Designing a minibinder against a bacterial ribbon-helix-helix CopG domain-containing protein

Target sequence: MNFYYLISDKKMSQNNKEKKIRDKIVHIAFTQHEKEEIKDFAGESNMTSSEFIRDAIREKIKRIKNPEIMNQGSIQLNPELLLKISKDTQKLVELNEEKEKRKNAINNILETSAAIQEEYKKLKDKGLMADLEIETMKIRKLLEGHKSLSRKQISDMTKIDSNKVAIIITNTEFFKLNVVSGRYSKR

Starting binder sequence: SEELRKDAEEAIEALEKVKEDFDLSEENEELLDQLIDALEEILNGGTDPNQAKLIITNAGVVAEAAQ

Predicted structure:
């Protein structure tokens, strides 16, 4: 499980002569182990986790700008290593964006699944399950004339309730879902 | 049926991996747990075949979205 730290504006010192505005956000994911270590070492330094992370970033930048600060004199950071770090960071950002898209799709599908189960129970309790065969044929015929349609488009065009459409188009024998677009086509 | 039980078992395994790989909100993690519970009910023989197919298909779509 990954934990996100948001590095945001937080003012805590009353003795600070300069007030800094912290209104830019960077999203960083950590493993559970990393989160626990950050919390532990921040506590040892009498810092919040956010203060500890911010301080560590500041120190890293300072060391890059002033290689001699390492007390080794002529030691310089390898430019190829710095370039690799930059590229790896950009790749991690791109992977995180893709994972967020998948997370959003998962959330939408879970909510739809819950609605489908409730509607199924209502139809079963009312003895209306036979009506699904007729409505299934309507939707199959509709999709013969269209490359793909959303659940809402199918509902609007057939005049079938959207939750009932959702039950019907779940049948993978007749219908195919593109999970990215959210559109259905005939199988 | 035995085919539905196999499908349910595979779906449970896939959804447990989704639960591990994604940091879902408390509300959506509860919905995922409800879906897993519904799959386990299929294994216990407490679900009619049509409902079981819906549940298994929904689980498969969740797993596909996670890929």
């Amino acid at each position: 499980m990954n934990f996100y730290y948001l590095i945001s504006d937080k003012k805590m010192s009353q003795n600070n002569k300069e007030k800094k505005i912290r209104d830019k956000i960077v999203h960083i994911a950590f493993t559970q182990h990393e989160k626990e270590e950050i919390k532990d070492f921040a506590g040892e330094s009498n810092m919040t986790s956010s203060e500890f992370i911010r301080d560590a970033i500041r120190e890293k930048i300072k060391r890059i700008k002033n290689p001699e600060i390492m007390n080794q004199g002529s030691i310089q950071l390898n430019p190829e290593l710095l370039l690799k770090i930059s590229k790896d960071t950009q790749k991690l950002v791109e992977l995180n964006e893709e994972k967020e898209k998948r997370k959003n799709a998962i959330n939408n599908i879970l909510e739809t699944s819950a609605a489908i189960q409730e509607e199924y129970k209502k139809l079963k309790d009312k003895g209306l399950m036979a009506d699904l065969e007729i409505e299934t044929m309507k939707i199959r015929k509709l999709l013969e004339g269209h490359k793909s349609l959303s659940r809402k488009q199918i509902s609007d065009m057939t005049k079938i309730d959207s939750n009932k459409v959702a039950i019907i188009i779940t049948n993978t024998e007749f219908f195919k879902l593109n999970v990215v677009s959210g559109r259905y086509s005939k199988r | 049926s035995e085919e539905l039980r196999k499908d349910a078992e595979e779906a449970i395994e896939a959804l447990e991996k989704v639960k591990e790989d994604f940091d879902l909100s408390e509300e959506n993690e509860e919905l995922l747990d409800q879906l897993i519970d519904a799959l386990e009910e299929i294994l216990n023989g407490g679900t009619d075949p049509n409902q079981a197919k819906l549940i298994i298909t929904n689980a498969g779509v969740v797993a596909e979205a996670a890929q």

All structures and binding outcomes here come from computed predictions of the interface, and none is measured.

The first trial, D23W+L54M+I55T, ranks far worse than the starting design. Binder residue W23 keeps the backbone hydrogen bond to target K103, which needs no particular side chain. In binder helix 3, M54 trades target I167 for Q117, while the smaller T55 only grazes Q117. Poorer packing along this helix may be responsible, and the start remains the running best.

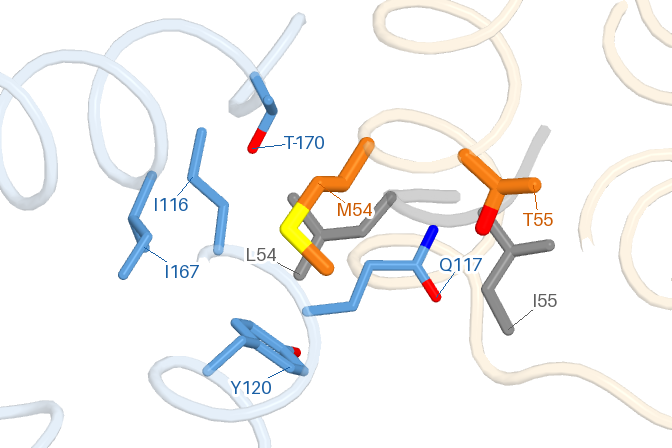
L54M and I55T near target Q117, Y120, I167 and T170, with old side chains gray, new ones orange and target residues blue. Throughout, dashed lines are the polar contacts of just the one model drawn; the text follows the consensus of the predictions, so the two can differ.

F22S+I55V also ranks far worse. The binder's F22, in the loop after helix 1, normally lies against target K99, R102, K103 and I106, a broad surface that serine cannot cover. Valine also shortens the side chain facing target Q117. The variant cannot be placed reliably, so its contacts are unknown.

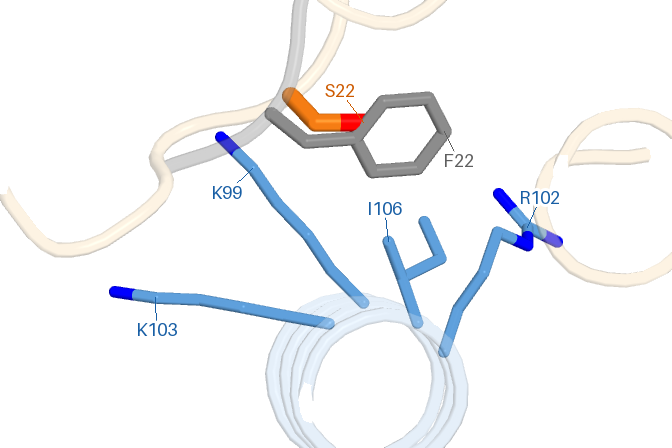
F22S with target K99, R102, K103 and I106.

N28H+N50H+E64R is predicted to improve binding and becomes the running best. In helix 2, H28 stays against target N107 but moves its hydrogen bond to E111. Where N50 hardly reached target Y120, H50 rests against Y120 and I167 and hydrogen-bonds to T170 and the I167 backbone. R64 gives up the contact with target V179 and finds no stable partner. The histidines, offering both a flat ring and polar nitrogens, are the likelier contributors.

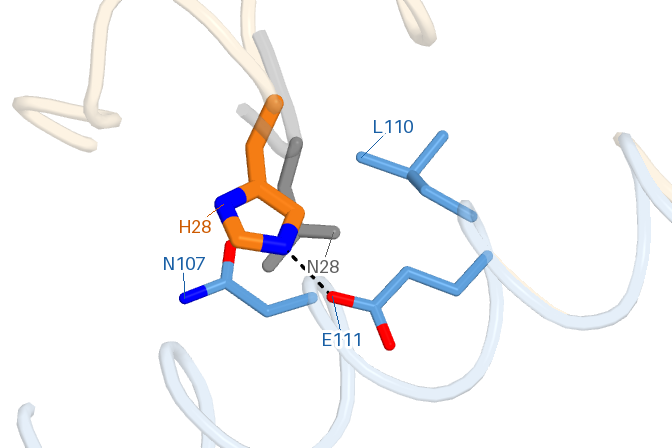
N28H with target N107, L110 and E111.

With N58M+V61E, the modelled interface improves again, and both mutations are carried forward. M58 gives up a hydrogen bond to target S113 but lies along both S113 and the nonpolar I116. E61 keeps valine's contact with target I109 and adds a salt bridge to R151, so its hydrocarbon stem and charged tip each have a partner.

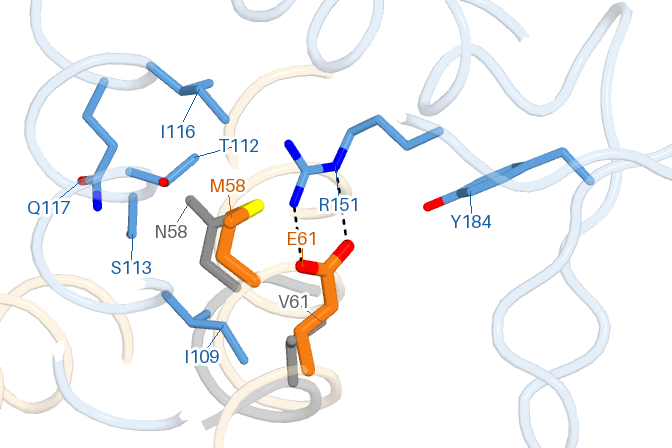
N58M and V61E among target I109, S113, I116 and R151.

L31P+L35E+A66V is predicted to bind far more weakly than the running best. P31 still touches target L110 but loses E111, and proline may distort helix 2. V66 stays against target I106 but loses the backbone hydrogen bond to R102. E35 gains a hydrogen bond to target S113, though its own effect cannot be separated from the others.

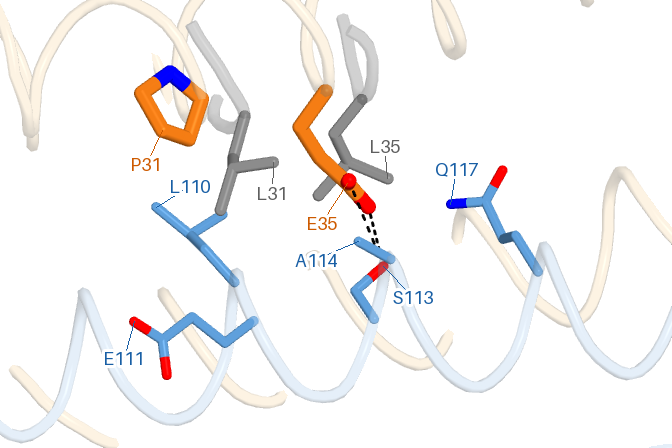
L31P and L35E facing target L110, E111 and S113.

L32H+M58L+A66L ranks about the same, leaving the running best in place. H32 still meets target L110, and L58 covers S113 and I116 as methionine does. L66 keeps the backbone bond to target R102 but loses I106. These substitutions appear tolerated, at least together.

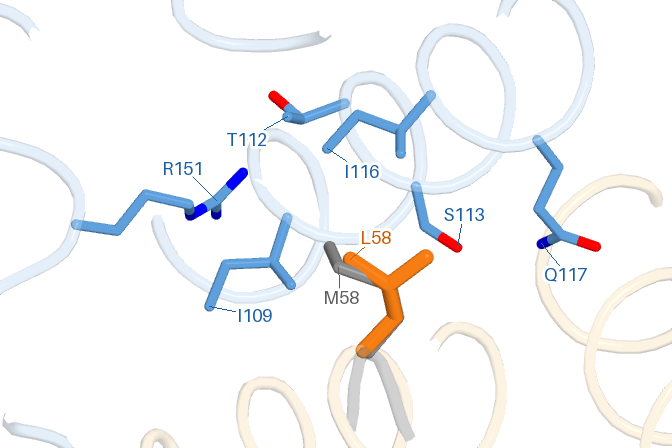
M58L beside target S113 and I116.

The modelled interface deteriorates sharply with D21W+L54W. W21 preserves the backbone hydrogen bond to target K99. W54 gains target Q117 but loses I167, and the binder's nearby H50 loses its hydrogen bonds to I167 and T170. The bulky ring probably disturbs the fit around histidine.

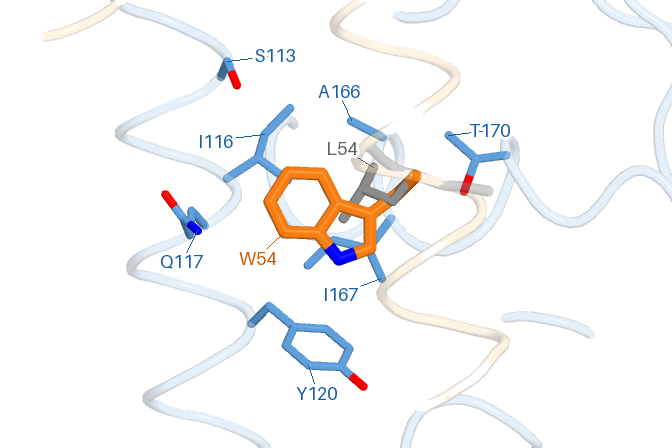
L54W among target I116, Q117, Y120, I167 and T170.

F22D+L31I is predicted to bind far worse, and no trustworthy bound arrangement emerges. Aspartate might seem suited to the target's K99, R102 and K103, but it cannot replace the ring's nonpolar contact with their stems and with I106. Isoleucine also changes the shape presented to target L110, so the cause is not isolated.

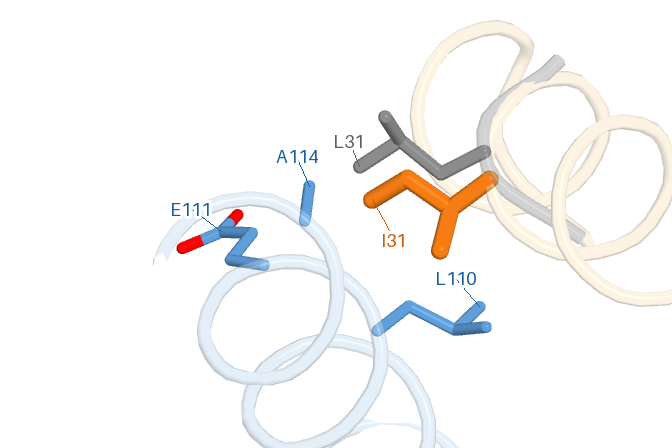
L31I, laid onto the earlier design's pose, near target L110 and E111.

F22L+D48N+H50W ranks far below the running best. L22 reaches target K99 and K103 but no longer R102 or I106, suggesting that being nonpolar is not enough here. N48 keeps the hydrogen bond to target Y120 but lacks the charge for a salt bridge to K124. W50 retains histidine's hydrogen bonds while exchanging target Y120 for M129 and N171.

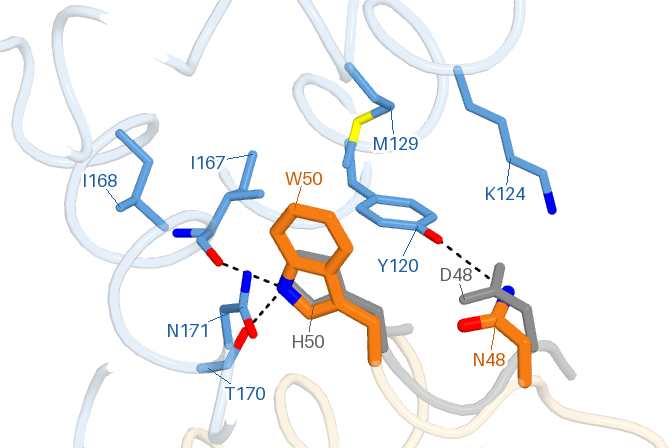
D48N and H50W with target Y120, K124, M129, I167, T170 and N171.

L31I+L32F+E61Q is predicted to impair binding. I31 keeps only target L110, F32 loses its hold on that residue, and neutral Q61 stays against I109 without the R151 salt bridge. The binder also shifts on the target, which makes individual effects hard to assign.

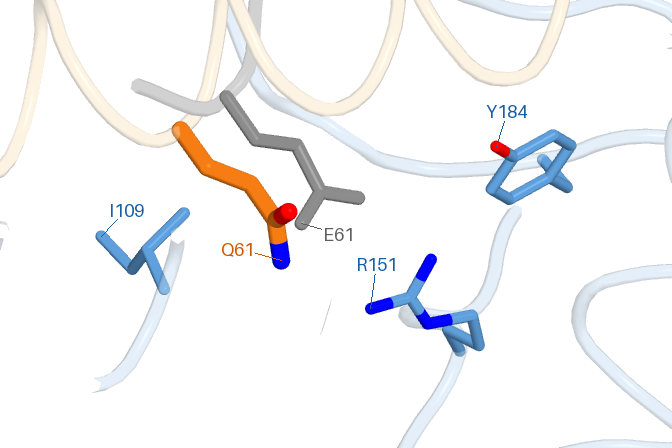
E61Q with target I109 and R151.

V18K+R64M ranks worse as well. Lysine in helix 1 abandons valine's nonpolar contact with target I106, and the binder's F22 slips away from K99 and R102. In the running best, R64 now hydrogen-bonds to the backbone of target V179, a bond that methionine's side chain cannot donate.

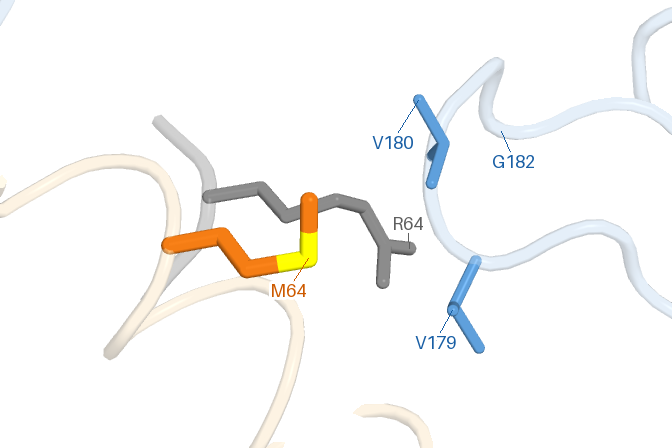
R64M near target V179 and G182.

V18L+D23A+L54F is predicted to bind much more weakly. L18 keeps the contact with target I106, and A23 the backbone bond to K103. F54, however, loses target Y120 and I167, and the binder's D48 and H50 also lose Y120. As with tryptophan, an aromatic ring at position 54 seems to unsettle its neighbors.

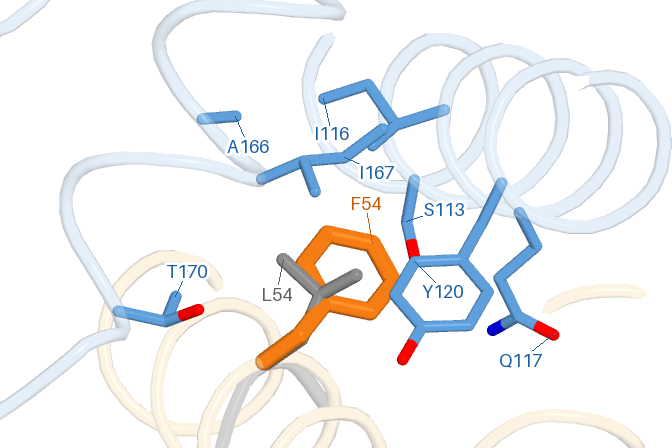
L54F among target I116, Q117, Y120, I167 and T170.

F22I+L54P+E61I ranks far worse. I22 holds only target I106, and P54 loses Y120 and I167 while putting a likely kink in helix 3. I61 adds contact with target L177 but forfeits the R151 salt bridge. Any of these losses could matter.

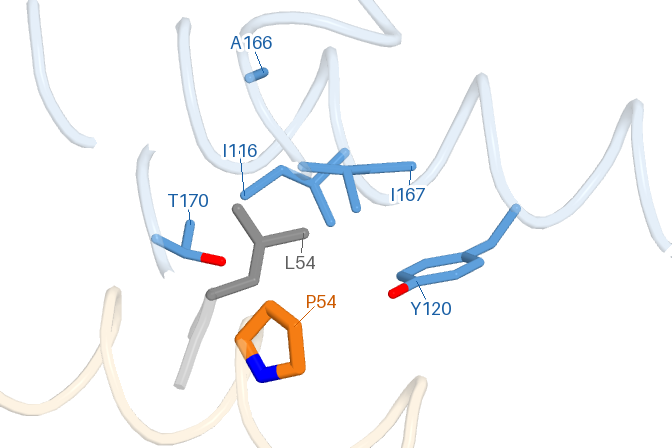
L54P with target I116, Y120, I167 and T170.

L35E+D48E+T57S is predicted to bind more tightly and becomes the running best. E35 hydrogen-bonds to target S113, which leucine only brushed, so its earlier poor showing probably reflects the accompanying mutations. The longer E48, in the loop before helix 3, keeps both polar links to target Y120 and K124 and now also lies along K124. S57 exchanges contact with target T170 for a hydrogen bond to Y184. All three changes are plausible contributors.

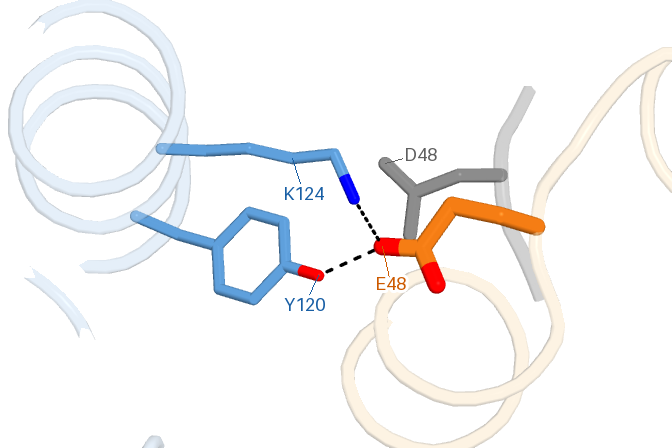
D48E with target Y120 and K124.

H50R+K53L+R64W is predicted to bind worse than this new running best. R50 reproduces histidine's contacts, so these offer no explanation. L53 keeps target T170 but falls short of T172 and L177, which the longer lysine reaches. W64 loses target G182 and the bond to the V179 backbone. These two positions more readily account for the decline.

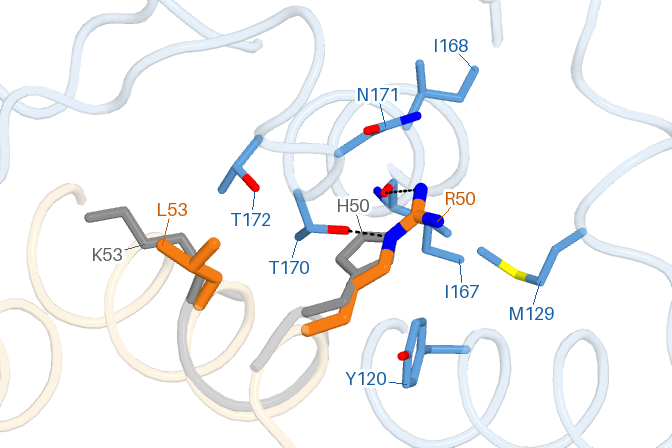
H50R and K53L near target Y120, I167, T170, N171 and T172.

H28I+S57I+M58L ranks far worse. Both isoleucines touch the target, but I28 cannot hydrogen-bond to target E111, nor I57 to Y184. The binder's H50 also loses its bond to the I167 backbone. L58 still covers target S113 and I116 and appeared tolerated earlier, which points toward the lost polar contacts.

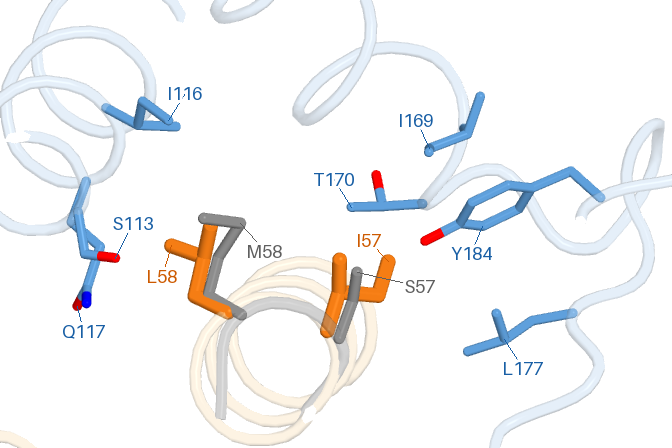
S57I and M58L with target S113, I116, T170, L177 and Y184.

The best design overall combines N28H+N50H+E64R, N58M+V61E and L35E+D48E+T57S. It ranks far better than the start, and its interface is predicted with confidence.

Final binder sequence: SEELRKDAEEAIEALEKVKEDFDLSEEHEELLDQEIDALEEILNGGTEPHQAKLIISMAGEVARAAQ

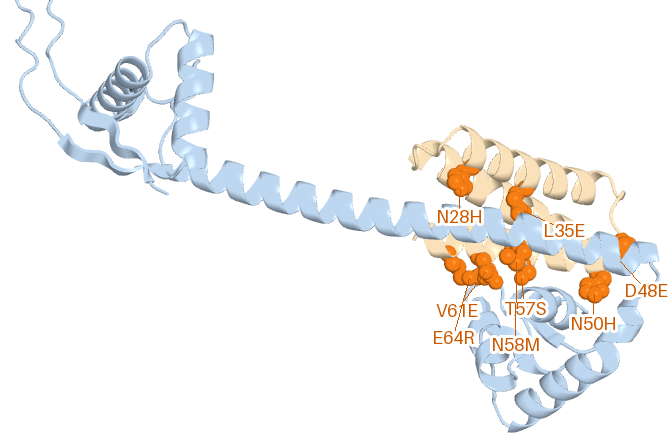
The final complex, with the target pale blue, the binder pale orange and side chains that differ from the start as orange spheres.

Because mutations always come in groups, preferences at single positions are inferences. The predictions favor keeping the binder's F22 across target K99, R102, K103 and I106, and L54 among I116, Y120, I167 and T170. Every variant replacing either ranks far worse, and each replacement at 54 loses I167. They also favor nonpolar side chains at binder position 18 against target I106, at 31 against L110, and at 58, methionine or leucine, against I116.

Around these, the predictions favor polar groups with specific partners. Binder H28 bonds to target E111, E35 to S113, H50 to I167 and T170, S57 to Y184, and R64 to the V179 backbone. Acidic side chains at 48 and 61 pair with target K124 and R151, and the long K53 reaches T172 and L177. They disfavor proline within the helices, aromatic bulk at 54, removing the ring at 22, and replacing these hydrogen bonds or salt bridges with nonpolar contact alone.